The target is an RNase A-like domain-containing protein from Enterobacterales, and the sequence shown may be just one of its domains. Its binding site combines a set of strands with neighboring helices and loops, and the binder is a 69-residue protein of three helices.

Target sequence: MTGGGLGVLLGAVETDNELLARFEQNKRLIMSSTFKNLNVAESVISRAIYYKRANIKSLLGGGNRGGRLTIVYPAGQEIGYGFSRGSTQRISMRSVRIVIELKEYNGKPYYILTAFPTP

Starting binder: DEKEKKEFLKIFKEQMKEIKKEVKELEKKLKKGKNKKDEEYYEALLQMLAFQANPEENAEIFIRVLKKV

Predicted complex (target, then binder):
Amino acid sequence: MTGGGLGVLLGAVETDNELLARFEQNKRLIMSSTFKNLNVAESVISRAIYYKRANIKSLLGGGNRGGRLTIVYPAGQEIGYGFSRGSTQRISMRSVRIVIELKEYNGKPYYILTAFPTP
Amino acid sequence: DEKEKKEFLKIFKEQMKEIKKEVKELEKKLKKGKNKKDEEYYEALLQMLAFQANPEENAEIFIRVLKKV
Repeated sequence: MTGGGLGVLLGAVETDNELLARFEQNKRLIMSSTFKNLNVAESVISRAIYYKRANIKSLLGGGNRGGRLTIVYPAGQEIGYGFSRGSTQRISMRSVRIVIELKEYNGKPYYILTAFPTP
Repeated sequence: DEKEKKEFLKIFKEQMKEIKKEVKELEKKLKKGKNKKDEEYYEALLQMLAFQANPEENAEIFIRVLKKV
């Protein structure tokens, strides 16, 4: 299979073992999750930010530059899965949590700091 | 493009330093008080620290998202 090595490089979709290993690497972490695939990640993150576009604009106009905004967006469908610490049972993830930083980046007044699925 | 990705990763690395400090402060705050918003934010920052294994892939996705929105 000539394309197999490239699939490994797309680590945004993690194996169960990789998700569980995060708990050993981060002792305070209580949840570990992944998107189904990169296309789902891009699509749902875009929708979540668009959903909050008025809130973002209001915060920027209200003198909140340099701050951070957490977006919680219910996707209406399963977008990924994950685990709680201490369990190996997959949990279906239907929401996304995104943190943006309200600082200018490349012509935009904010950029994405992190995004991950949640229940 | 490669230049945009490299610039994003530089910003991300600088922010990781600040995030590690903020995590320590949130841990102190959460030991003293009960605040669900602070707990949710703390978890998001921990997730960000855990995602460091694939920063280039994250950068590519986030850059593409920013161009759409």

Binder helix 1 lies along target Y105, Y111 and L113, helix 2 reaches target R28, R97 and F116, and helix 3 meets target E42, I45 and I112. Every structure and outcome here is a computational prediction, with nothing measured in a laboratory.

The first candidate, E to A at position 40, is computed to have essentially unaltered binding. The glutamate in binder helix 2 rests against target R97, whereas alanine finds no lasting partner. That contact appears dispensable, and the starting binder remains the best design so far.

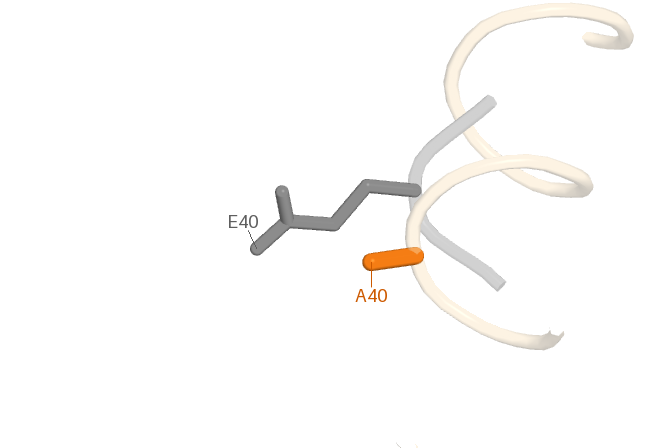
E to A at position 40, with the old binder overlaid on the new pose, the old side chain gray and the new orange; target residues, blue in close-ups, are too distant to appear. In every panel, a dashed line is a polar contact in that particular model; the text counts only contacts that most of the models share.

For the variant with V to H at position 65, the predicted strength of binding shrinks. Valine in helix 3 nestles among target E42, I45, S46 and I112. The variant cannot be placed reliably, so its contacts are unknown, but a larger, polar ring probably suits this partly hydrophobic niche poorly.

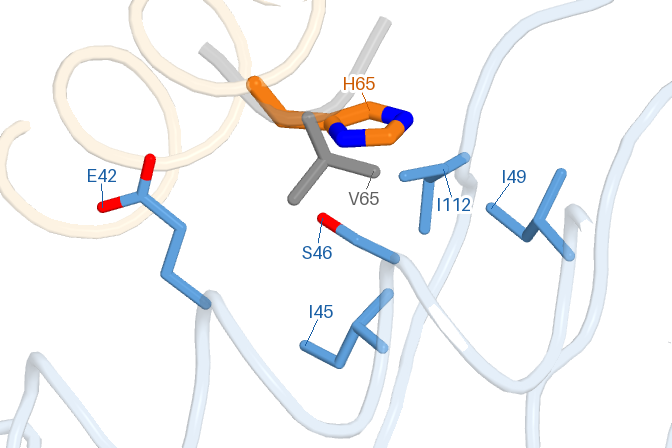
V to H at position 65, overlaid on the earlier pose beside target E42, I45, S46, I49 and I112.

As a result of E to Y at position 40, expected affinity decreases. No dependable pose shows what becomes of the contact with target R97. Since alanine is tolerated here, the aromatic bulk is a likelier cause than the missing charge.

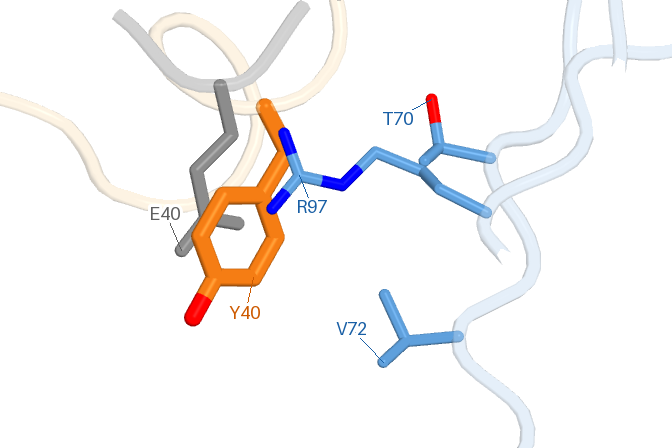
E to Y at position 40, with target T70, V72 and R97.

Against the target, the form with E to V at position 57 is predicted to perform on a par with the best design so far. Glutamate in helix 3 only grazes target L10, while valine settles against target L9 and L38. The added hydrophobic contact brings no clear benefit, and the mutation is not kept.

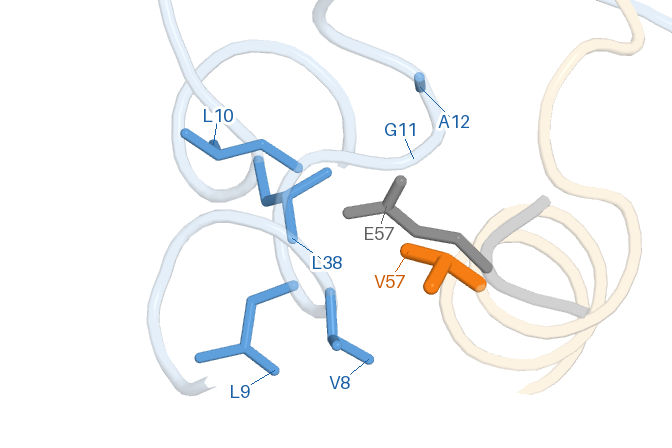
E to V at position 57, with target L9, L10 and L38.

Consider Q to S at position 15, which greatly improves predicted binding. Glutamine in helix 1 hydrogen bonds to target R68 and leans on L113; serine instead bonds to target E101 and Y111. Binder F12 also gains contact with target L113. The short hydroxyl side chain seems to fit this polar spot better, even though binder E18 now approaches the like charge of target E101. This candidate becomes the best design so far.

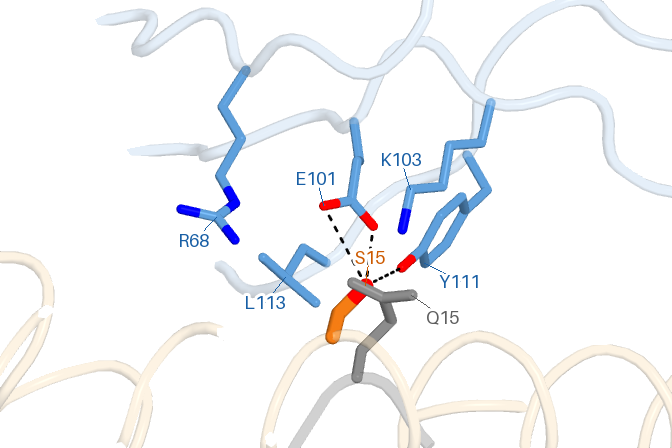
Q to S at position 15, with target R68, E101, Y111 and L113.

Scoring E to R at position 4, on the binder that now carries S15, suggests poorer modelled binding. Both residues, near the start of helix 1, hydrogen bond to target N106 and make a backbone hydrogen bond with target Y105, so local contacts do not explain the decline. Binder L66 loses its backbone bond to target K108. Positive charge may also be unwelcome beside this lysine-bearing target loop.

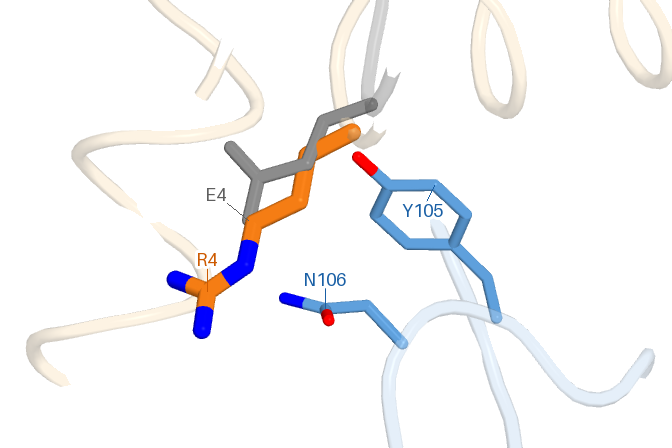
E to R at position 4, with target Y105 and N106.

Computed binding for F to Y at position 8 is about the same. Either ring in helix 1 lies against target Y105 and Y111, and tyrosine adds a hydrogen bond to the backbone of target I112. That bond may only repay the cost of taking the hydroxyl out of water. Phenylalanine stays.

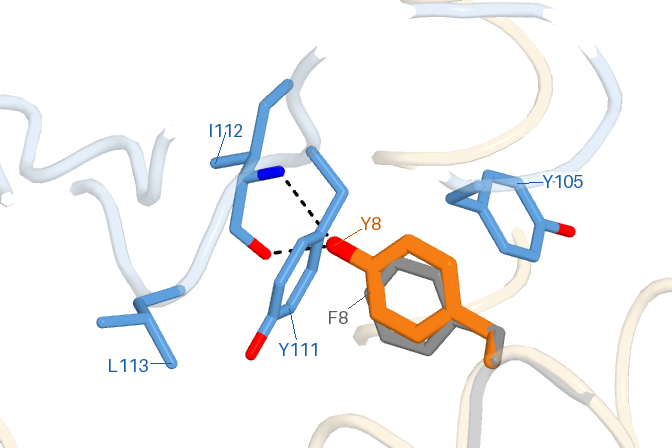
F to Y at position 8, with target Y105, Y111 and I112.

For the variant with M to L at position 16, the predicted strength of binding persists. Methionine in helix 1 touches target L113, while leucine makes no consistent contact. This interaction seems to contribute little, and the mutation is set aside.

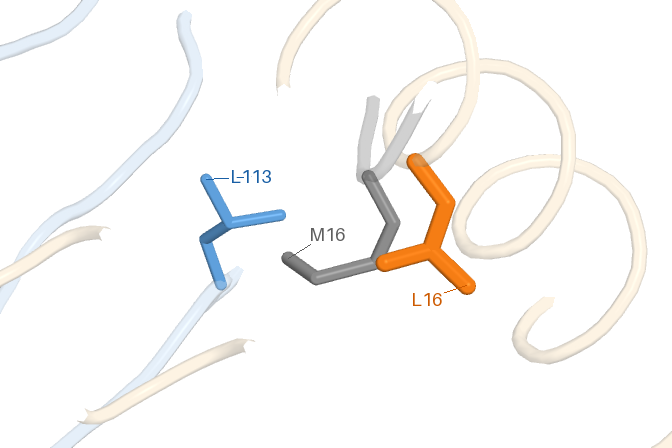
M to L at position 16, with target L113.

After E to A at position 57, expected affinity holds. In the best design so far, the glutamate lies against target L9; alanine merely brushes target L10. With valine also neutral earlier, this position appears permissive, and glutamate is retained.

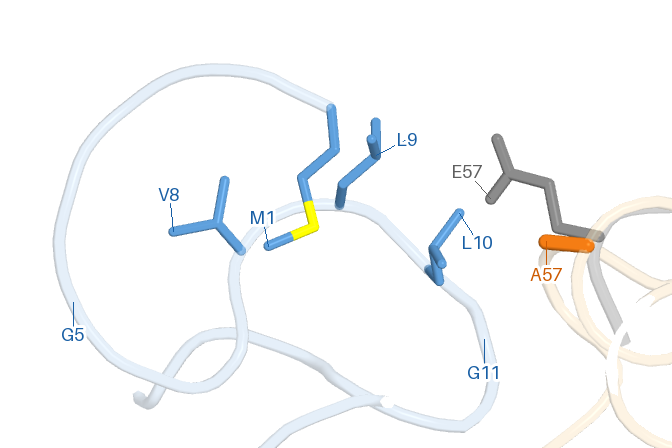
E to A at position 57, with target V8, L9 and L10.

The form with E to F at position 4 is predicted to perform about as well as the best design so far, and is not adopted. Phenylalanine keeps the backbone bond with target Y105 and still touches N106, though without a hydrogen bond to it. The bond from binder L66 to target K108 disappears here too, which makes charge a more plausible explanation for the arginine result than that lost bond.

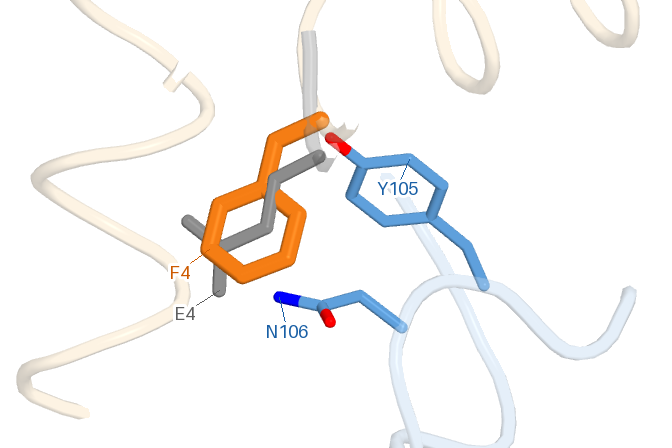
E to F at position 4, with target Y105 and N106.

Consider F to D at position 62, which sharply worsens predicted binding. The ring in helix 3 sits among target L10, I112, T114 and A115. Aspartate gives up this packing, touching target Y111 and hydrogen bonding to the backbone of I112 instead. The likely penalty is twofold: a large hydrophobic surface is removed, and a charge enters mostly nonpolar surroundings.

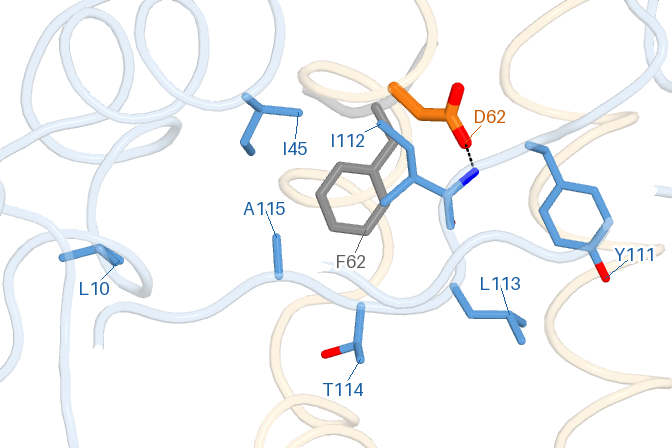
F to D at position 62, with target L10, Y111, I112, T114 and A115.

Scoring L to F at position 45 suggests little change in modelled binding. Leucine in helix 2 scarcely reaches target R68. Phenylalanine rests against it, but binder Y41 loses its hydrogen bond to the same arginine. Gain and loss may cancel, and leucine stays.

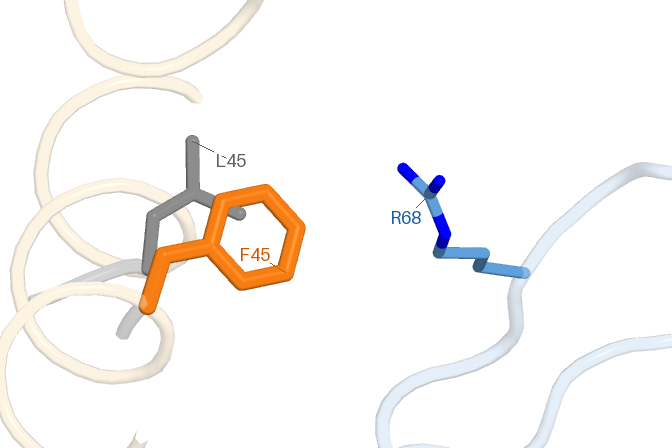
L to F at position 45, with target R68.

For N to D at position 54, computed binding is much as before. This binder loop residue skims target V8 as asparagine and has no stable partner as aspartate. The new charge probably lies too far toward the edge to matter, and it is not carried forward.

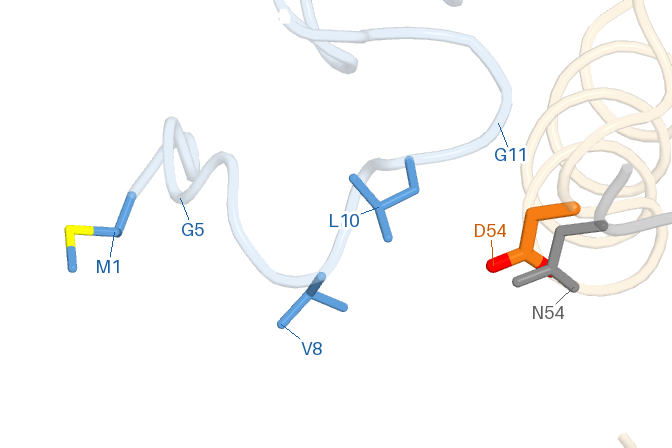
N to D at position 54, with target V8, L10 and G11.

For the variant with I to L at position 11, the predicted strength of binding grows. Isoleucine in helix 1 contacts target K103 and Y111. Leucine lies against both target Y105 and Y111 and gains a backbone hydrogen bond with the latter. Moving the side chain's branch point outward may let it fit the two rings more closely. The mutation joins S15 in the best design so far.

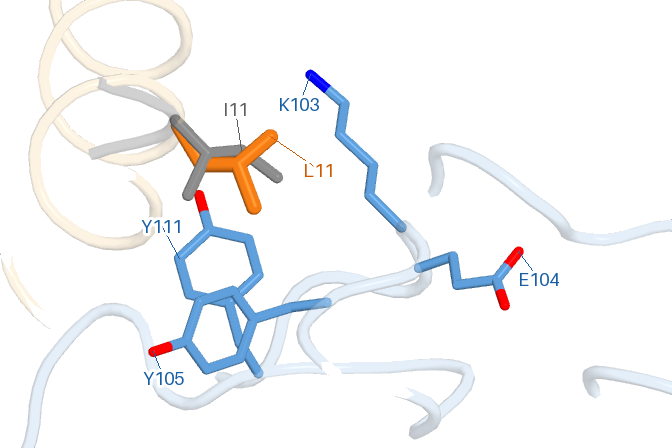
I to L at position 11, with target K103, Y105 and Y111.

Following F to V at position 12, expected affinity holds steady. Valine preserves this helix 1 position's contact with target L113 and adds Y111, while binder E18 loses a salt bridge to target K103. An aromatic ring seems unnecessary here, but the mutation offers no clear advantage and is left out.

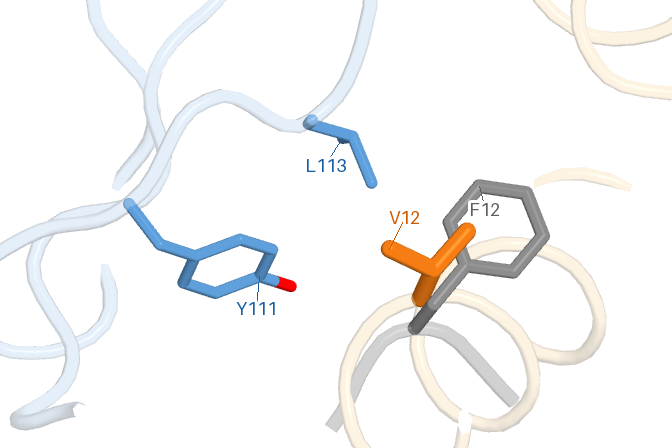
F to V at position 12, with target Y111 and L113.

Against the target, the form with M to A at position 48 is predicted to outperform the best design so far. Methionine in helix 2 contacts target R68, V99 and T114, while alanine keeps only T114. Meanwhile binder E18 gains a salt bridge to target R68, and binder I19 and E27 settle against target L113 and R28, respectively. Removing bulk may let these helix 1 residues seat better, and the mutation is kept.

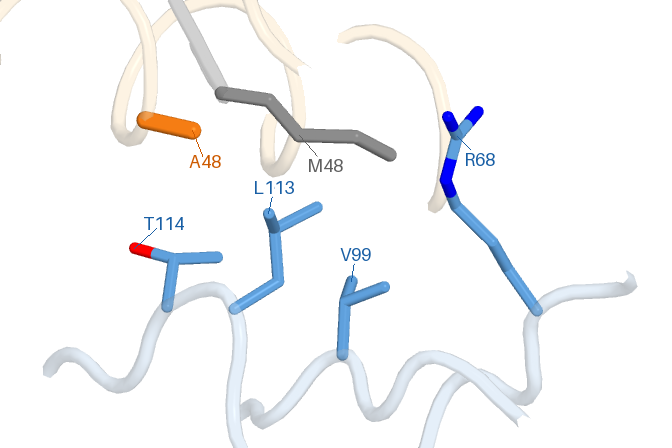
M to A at position 48, with target R68, V99, L113 and T114.

The best design overall combines Q to S at position 15, I to L at position 11 and M to A at position 48. It is predicted to bind far better than the starting binder, with a confidently modelled interface.

Final binder: DEKEKKEFLKLFKESMKEIKKEVKELEKKLKKGKNKKDEEYYEALLQALAFQANPEENAEIFIRVLKKV

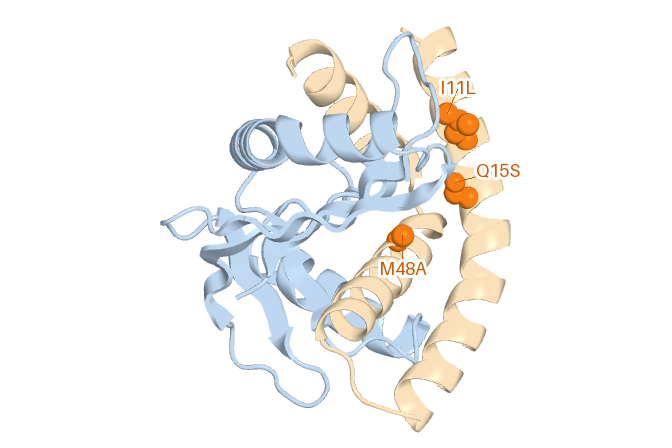
The final complex, with the target pale blue, the binder pale orange and the side chains that differ from the start as orange spheres.

The predictions favor a binder that covers this target's nonpolar patches with side chains of well-matched size. In helix 1, that means an aromatic ring at position 8 and leucine at 11 against target Y105 and Y111, with serine at 15 to hydrogen bond to target E101 and Y111. In helix 2, a small alanine at 48 is preferred over target T114. In helix 3, phenylalanine at 62 and valine at 65 cover the patch around target I45 and I112. Salt bridges to target R28, E42 and R68 accompany this packing, although no candidate tests them directly.

The predictions disfavor aspartate at binder position 62 most strongly, and also histidine at 65, tyrosine at 40 and arginine at 4. Positions 12, 16, 45, 54 and 57 tolerate the mutations tried. An extra contact alone often leaves predicted binding unchanged, whereas the favored side chains are smaller or differently branched and appear to help their neighbors fit as well.